Interviewer: The target is a DUF6922 domain-containing protein from Bacteroidota, possibly just one domain of it: MKLTKFSNHLFWDVNRDQLDLEKDKSFIIHRVLTYGLWQDWLLIRDYFGVDDIAQTAMKFKELDSKSLAFISAVSETDVHKFRCYITKQSVPKHWNF

The starting design is an antibody Fv: VH: QVQLQESGPGLVKPSQTLSLTCTVSGYSITDGGAWNWIRQHPGKGLEWIGYISYSGSTSYNPSLKSRVTISRDTSKNQFSLKLSSVTAADTAVYYCARIEALGDYWGQGTLVTVSS VL: DVVMTQSPLSLPVTLGQPASISCRSSQSVPTFGGIAELEWFQQRPGQSPRLLIYGTSYRASGVPDRFSGSGSGTDFTLKISRVEAEDVGVYYCYQRQPGYQTFGQGTKLEIK

Predicted structure:
């Protein structure tokens, strides 16, 4: 799989030519889960596999709720295993004013 | 062109270990993807057994997990299935496969009969 | 875990007529970018399965446009607009999960 197949908007702020699928795996997966289109998801799904993606995503300090729900559901990984979920549970909630 | 082919004994006795090998040509099993074993019982539907990923990680069907081992030999570009303690209920056609969104690759299937 | 239930299990069809196969998931099928991760496979008699539809409605390479997929949530449909003799076989819906990949029971399409 070549990095040129990913949507242009994913790597706007970095030199795409210097990215490596294995060395930059966590960064690439985070960008695709957060900002990817369906075809970007297919690229990482077919290359890494859902289980590997979930294992990587469990270590993310932050991940938005929609992306977390998706990877938790598609991998059948309990949401409580994700670092970003634990972090969100420890943040005090605010009253709406 | 990517090709997958199953090989192994067609007859296995009860309580023994079923052992199959998938030989992959036209693609390296370490260059991404999940390399699957899927079976089909006579006159019935498809059942996923498990996979080994390009990195060597495995995932197994929970109903079979206690009896299944999937492994690979990257120097031969092969991955293998071992299913222990077989019974007649394990009689099936066994497929190796890689499934991609824009194309899939399956072996031709091999019948394994578990019989005395 | 997720159970995929197909209906009907046997589908006799007259050549040239439409066919419709339903698939229901016990849980909502995950979506990415609004697209549900639901696939269909075709297995012709004596052949290995092949991917027919991915992402609910995208045809795999070489699949004729008389095949279409639709659906969302828990309910999905495969349609054949005009059945041809080569369409005889078993059709499976399928959902990917890394610890549990689930096929439906299969729908056997036959010519009357």

How does it sit?

Designer: The structures and binding effects here all come from computation, and none is measured. Each chain is numbered sequentially, and residues without a VH or VL label are the target's.

The site is mostly helical. In CDR-L1, VL F32 nestles among L33, G36, L37, W38, W41 and F70, while VL E37 and VL E39 form salt bridges with R45. CDR-L3 reaches toward S75 and E76. The VH loops cover L42, D46, Y47 and F48.

Interviewer: Which way would VL E39->V move predicted binding?

Designer: Sharply downward. The glutamate pairs with R45, and with valine there is no reliable docked structure. Losing a negative charge near that arginine may be the cause.

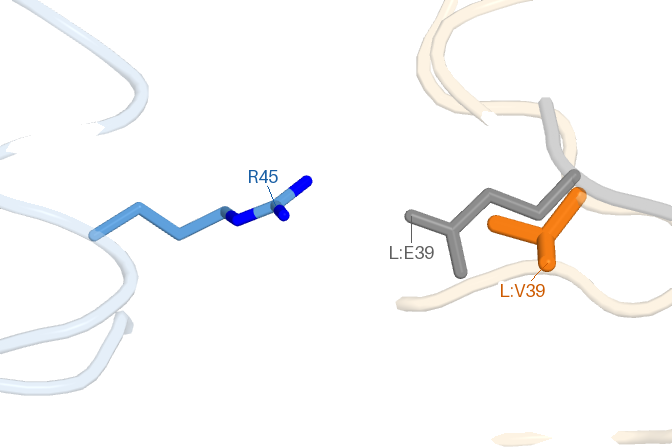
VL E39->V near R45, overlaid on the earlier pose, with the old side chain gray, the new one orange and target residues blue, as in all close-ups. Only one of the repeated predictions is pictured each time, with dashes for its possible hydrogen bonds; a bond that most other predictions lack is treated as absent in the text.

Interviewer: Would VH E100->H + VL F32->W bind less well than the working design?

Designer: Yes, far less well in the prediction, with no dependable placement. VH E100 rests against D46, and VL F32 fills a largely hydrophobic pocket. Tryptophan may be too big for it, but either mutation could be responsible.

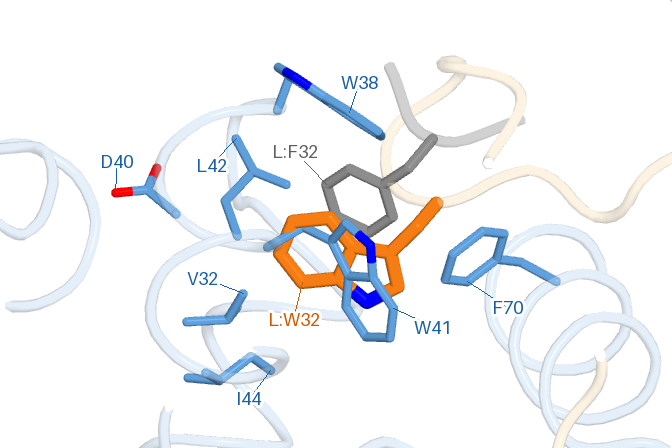
VL F32->W overlaid on the earlier pose, near W38, W41 and F70.

Interviewer: Might VL Y100->R be expected to bind more poorly?

Designer: No, binding should be similar. The tyrosine only grazes E76, whereas arginine lies against it and forms a salt bridge. Elsewhere, VH Y54 switches its hydrogen bond from E22 to D52, VL Y58 meets W38, and VL P30 leaves F70. The gains and losses may cancel, and the mutation is not kept.

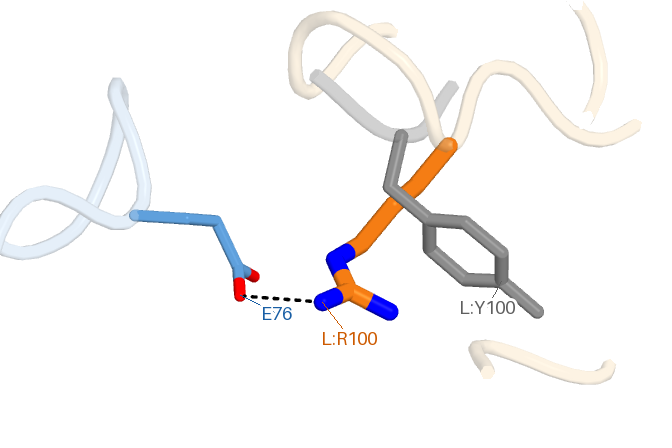
VL Y100->R beside E76.

Interviewer: In what direction, if any, would VL I35->W shift binding?

Designer: Steeply downward, by prediction. Isoleucine sits against W38, and the mutant has no convincing pose. A bulky indole may not fit so close to the target's own tryptophan.

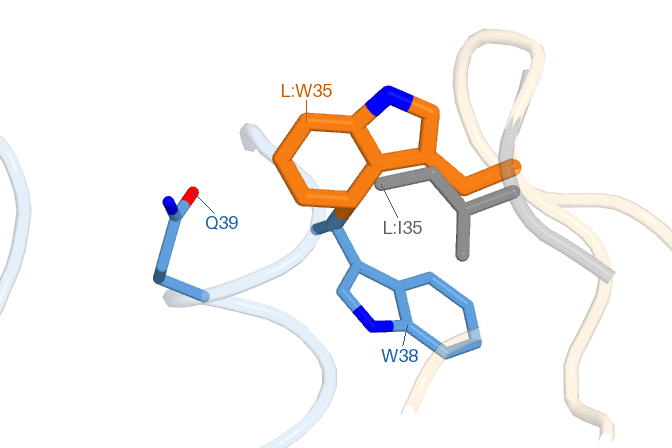
VL I35->W with W38 and Q39.

Interviewer: Would VL E39->H be a weaker binder?

Designer: Yes, it is predicted to be much weaker, and its position is uncertain. Histidine is polar but mostly neutral, so it cannot balance R45 as glutamate does. Taken with valine, this suggests that charge matters here.

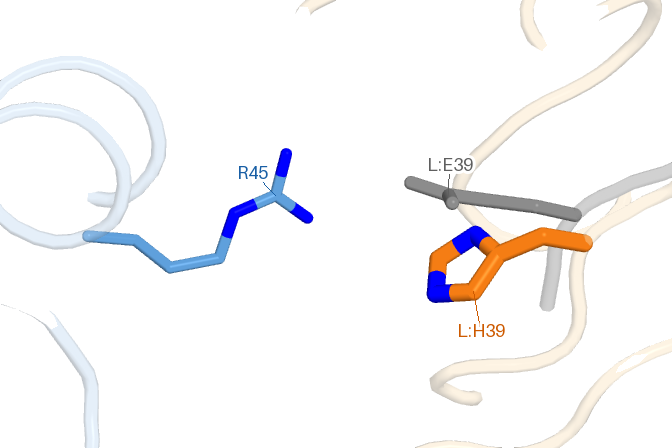
VL E39->H overlaid on the earlier pose, near R45.

Interviewer: Should we expect poorer binding from VL Y54->F?

Designer: No, about the same. At this framework position both rings lean on L42, so the hydroxyl appears to add little. The starting sequence remains the working design.

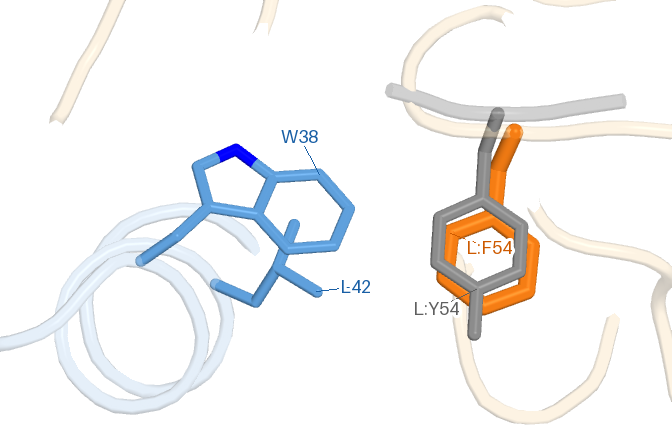
VL Y54->F with W38 and L42.

Interviewer: Where would VL E37->Y take predicted binding?

Designer: Far downward. This glutamate lies against W38, hydrogen-bonds to W41 and forms a salt bridge with R45. Tyrosine gives no trustworthy complex, plausibly because it removes the charge and adds bulk in a busy spot.

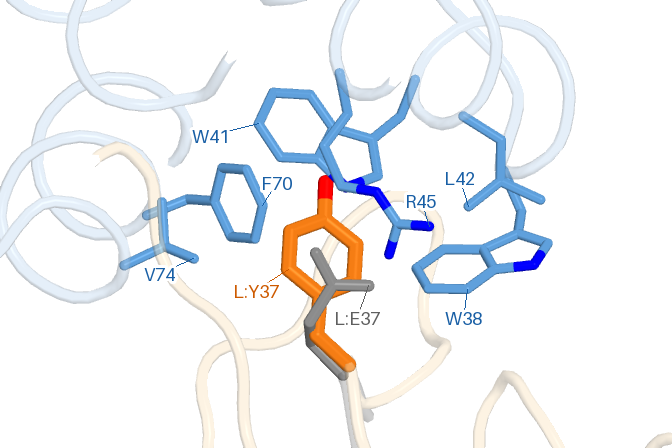
VL E37->Y overlaid on the earlier pose, near W38, W41 and R45.

Interviewer: Would VH L102->Y + VL G99->K bind less well?

Designer: No, it is predicted to bind better. Neither original residue has a lasting contact. Now the CDR-H3 tyrosine rests on L42, and the CDR-L3 lysine hydrogen-bonds to the backbone of E76. Both seem to reach unused surface, though the credit cannot be divided. This becomes the working design.

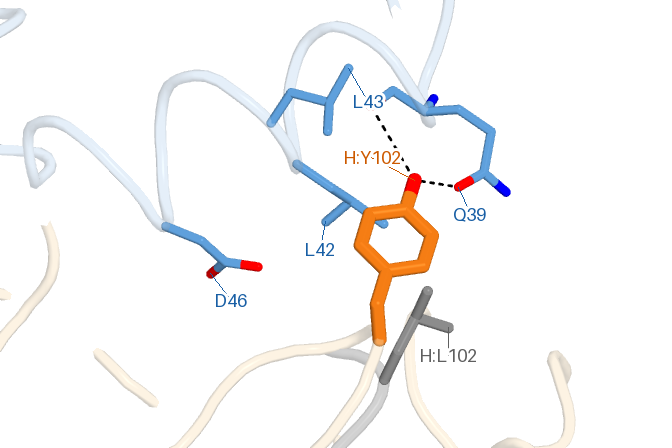
VH L102->Y with Q39, L42, L43 and D46.

Interviewer: Might VH A101->H + VL E37->L be expected to do worse?

Designer: Yes, much poorer binding is expected, and no clear pose emerges. VH A101 sits against L42 with its backbone bonded to D46, where histidine may be cramped. Leucine at VL 37 cannot keep the polar links to W41 and R45. Either change could hurt.

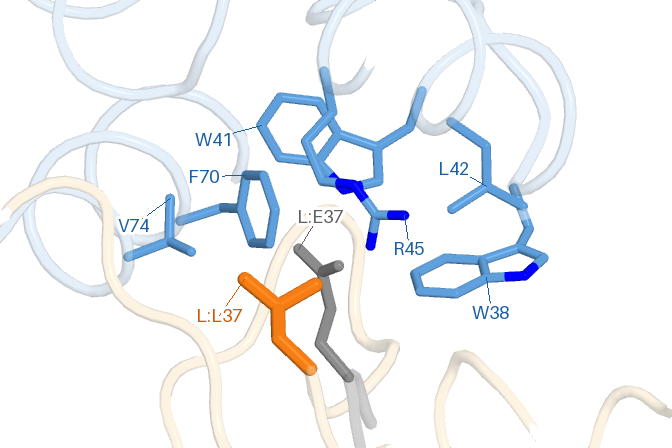
VL E37->L overlaid on the earlier pose, near W38, W41 and R45.

Interviewer: How would VH R98->L + VL G55->L move binding?

Designer: A long way down in the model, with no secure placement. VH R98 only brushes D46, and VL G55 only brushes W38, so these contacts hardly explain it. Altered loop shapes or crowding are possible.

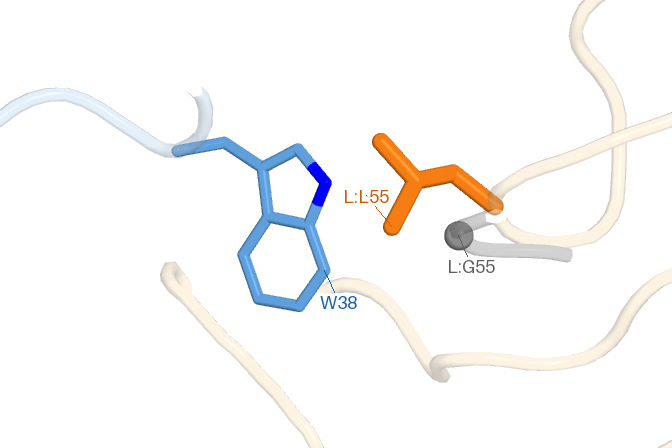
VL G55->L beside W38.

Interviewer: Would VH Y54->D + VL P30->E bind less well than the working design?

Designer: Yes, far less well by prediction, and the docking is unreliable. The tyrosine stacks against Y47 and F48 and hydrogen-bonds to D52, while the proline touches V74. Both mutations put acids against hydrophobic surface, and D52 might also repel the aspartate.

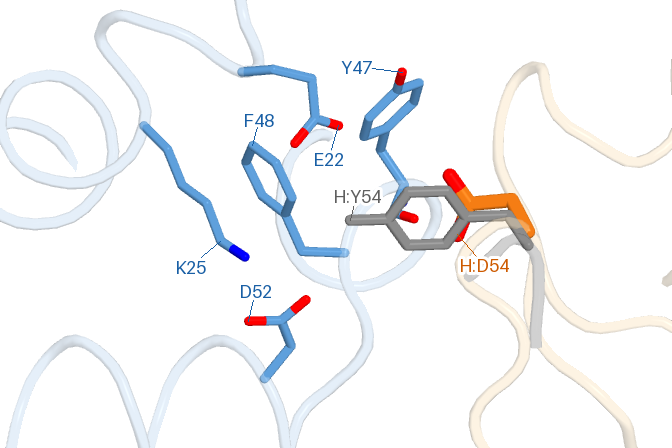
VH Y54->D overlaid on the earlier pose, near Y47, F48 and D52.

Interviewer: Would you expect VL Y54->N to weaken binding?

Designer: No, it should bind far better. The ring's contact with L42 gives way to a hydrogen bond from asparagine to W38, and the backbone of VH Y102 gains one to D46. Since phenylalanine makes little difference, a smaller polar side chain may be what lets this region settle closer. The mutation joins the working design.

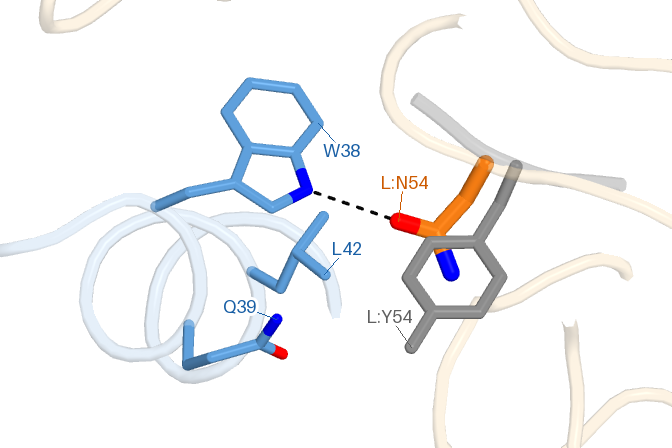
VL Y54->N with W38, Q39 and L42.

Interviewer: Which way does the prediction go for VL E37->L + VL P98->G?

Designer: Downward. Leucine touches W38 and F70 but gives up the bonds to W41 and R45. Glycine trades proline's packing along V74, S75 and E76 for a backbone hydrogen bond to R45. Every replacement of VL E37 so far accompanies a loss, which makes it the likelier cause, though this pair cannot prove it.

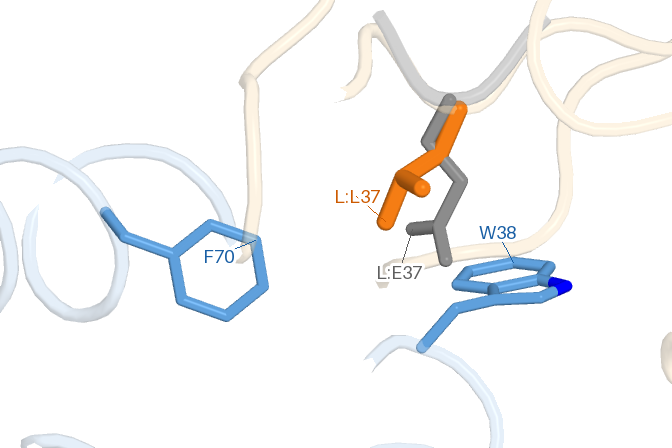
VL E37->L near W38 and F70, with the old binder overlaid on the new pose.

Interviewer: Would VH Y54->W + VL F32->M bind less well?

Designer: Yes, the predicted loss is large. Tryptophan stays on F48 and bonds to its backbone, but loses Y47 and D52. Methionine occupies much the same pocket as phenylalanine, touching V32 instead of L37. A flexible chain may fill it less snugly than a ring, but the contacts do not fully explain so large a drop.

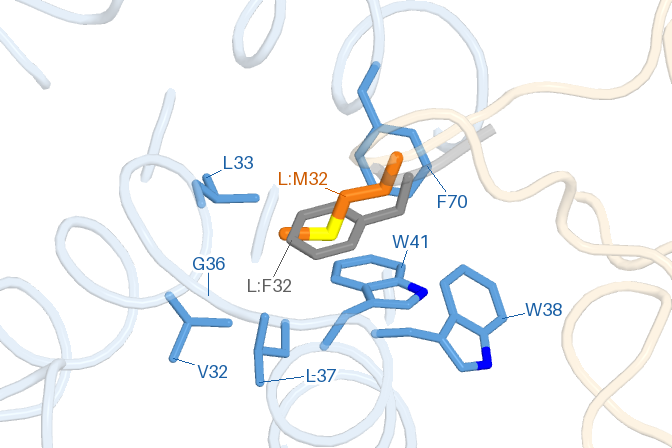
VL F32->M among V32, L33, G36, L37, W38, W41 and F70.

Interviewer: Might VL Q97->R + VL P98->G be expected to bind more poorly?

Designer: No, it should bind better. Glutamine scarcely reaches E76, while arginine forms a salt bridge with it and hydrogen-bonds to the A73 backbone. Glycine replaces proline's packing with a backbone-to-backbone bond to V74. VL R96 also pairs with D46 and VL K99 meets D51, although VH Y102 loses its bond to D46 and VL E37 its packing on W41. A more flexible loop may help bring positive charges to the target's acids. Both mutations enter the working design, with neither tested alone.

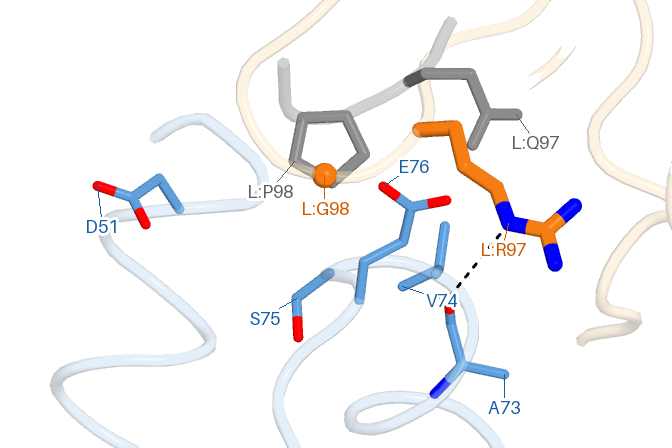
VL Q97->R + VL P98->G with D51, A73, V74, S75 and E76.

Interviewer: In what direction would VL P30->I + VL E39->D move binding?

Designer: Neither; the prediction stays about level. Isoleucine covers F70, A73 and V74 as proline does. The shorter aspartate no longer holds R45, and contacts also lapse between VH Y54 and Y47, VL F32 and L33, and VL R97 and A73. Given the valine and histidine results, negative charge at VL 39 may matter more than a direct salt bridge. The pair is not kept.

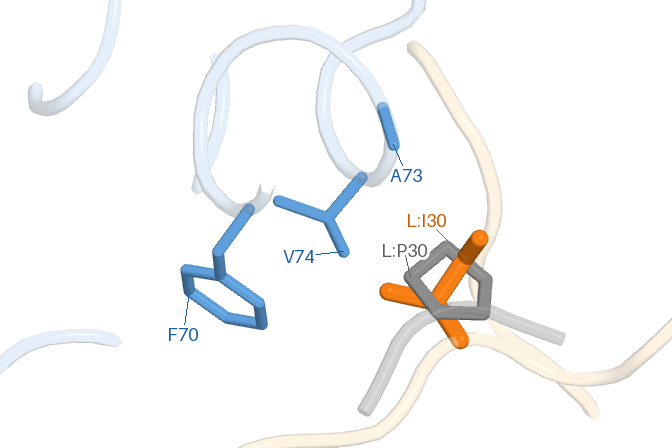
VL P30->I with F70, A73 and V74.

Interviewer: Which design comes out best overall?

Designer: The one carrying VH L102->Y + VL Y54->N + VL Q97->R + VL P98->G + VL G99->K. Its interface is modelled with confidence, and it is predicted to bind far better than the start.

Its sequence is: VH: QVQLQESGPGLVKPSQTLSLTCTVSGYSITDGGAWNWIRQHPGKGLEWIGYISYSGSTSYNPSLKSRVTISRDTSKNQFSLKLSSVTAADTAVYYCARIEAYGDYWGQGTLVTVSS VL: DVVMTQSPLSLPVTLGQPASISCRSSQSVPTFGGIAELEWFQQRPGQSPRLLINGTSYRASGVPDRFSGSGSGTDFTLKISRVEAEDVGVYYCYQRRGKYQTFGQGTKLEIK

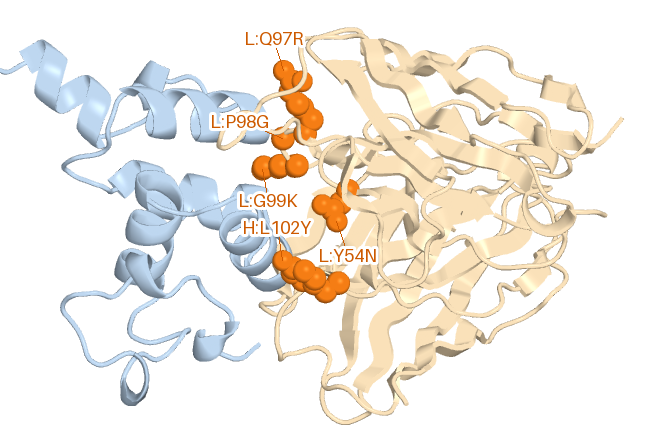
The final complex, with the target pale blue, the binder pale orange and side chains that differ from the start as orange spheres.

Interviewer: What does this target want from a binder?

Designer: The predictions favor acids at VL 37 and VL 39 near R45, with glutamate at VL 37 also bonding to W41. Around W38, they favor isoleucine at VL 35 and the small, polar asparagine at VL 54.

With less certainty, because these positions change only in pairs, they favor phenylalanine at VL 32 in the hydrophobic pocket and proline or isoleucine at VL 30. The same goes for tyrosine at VH 54 against Y47 and F48, tyrosine at VH 102 against L42 and L43, and a basic CDR-L3 with arginine, glycine and lysine at VL 97 to 99 facing E76 and D51.

They argue against removing either acid near R45 or putting large rings at VL 35 and VL 37. More tentatively, they disfavor enlarging VL G55 or VH A101 and placing acids against the hydrophobic patches.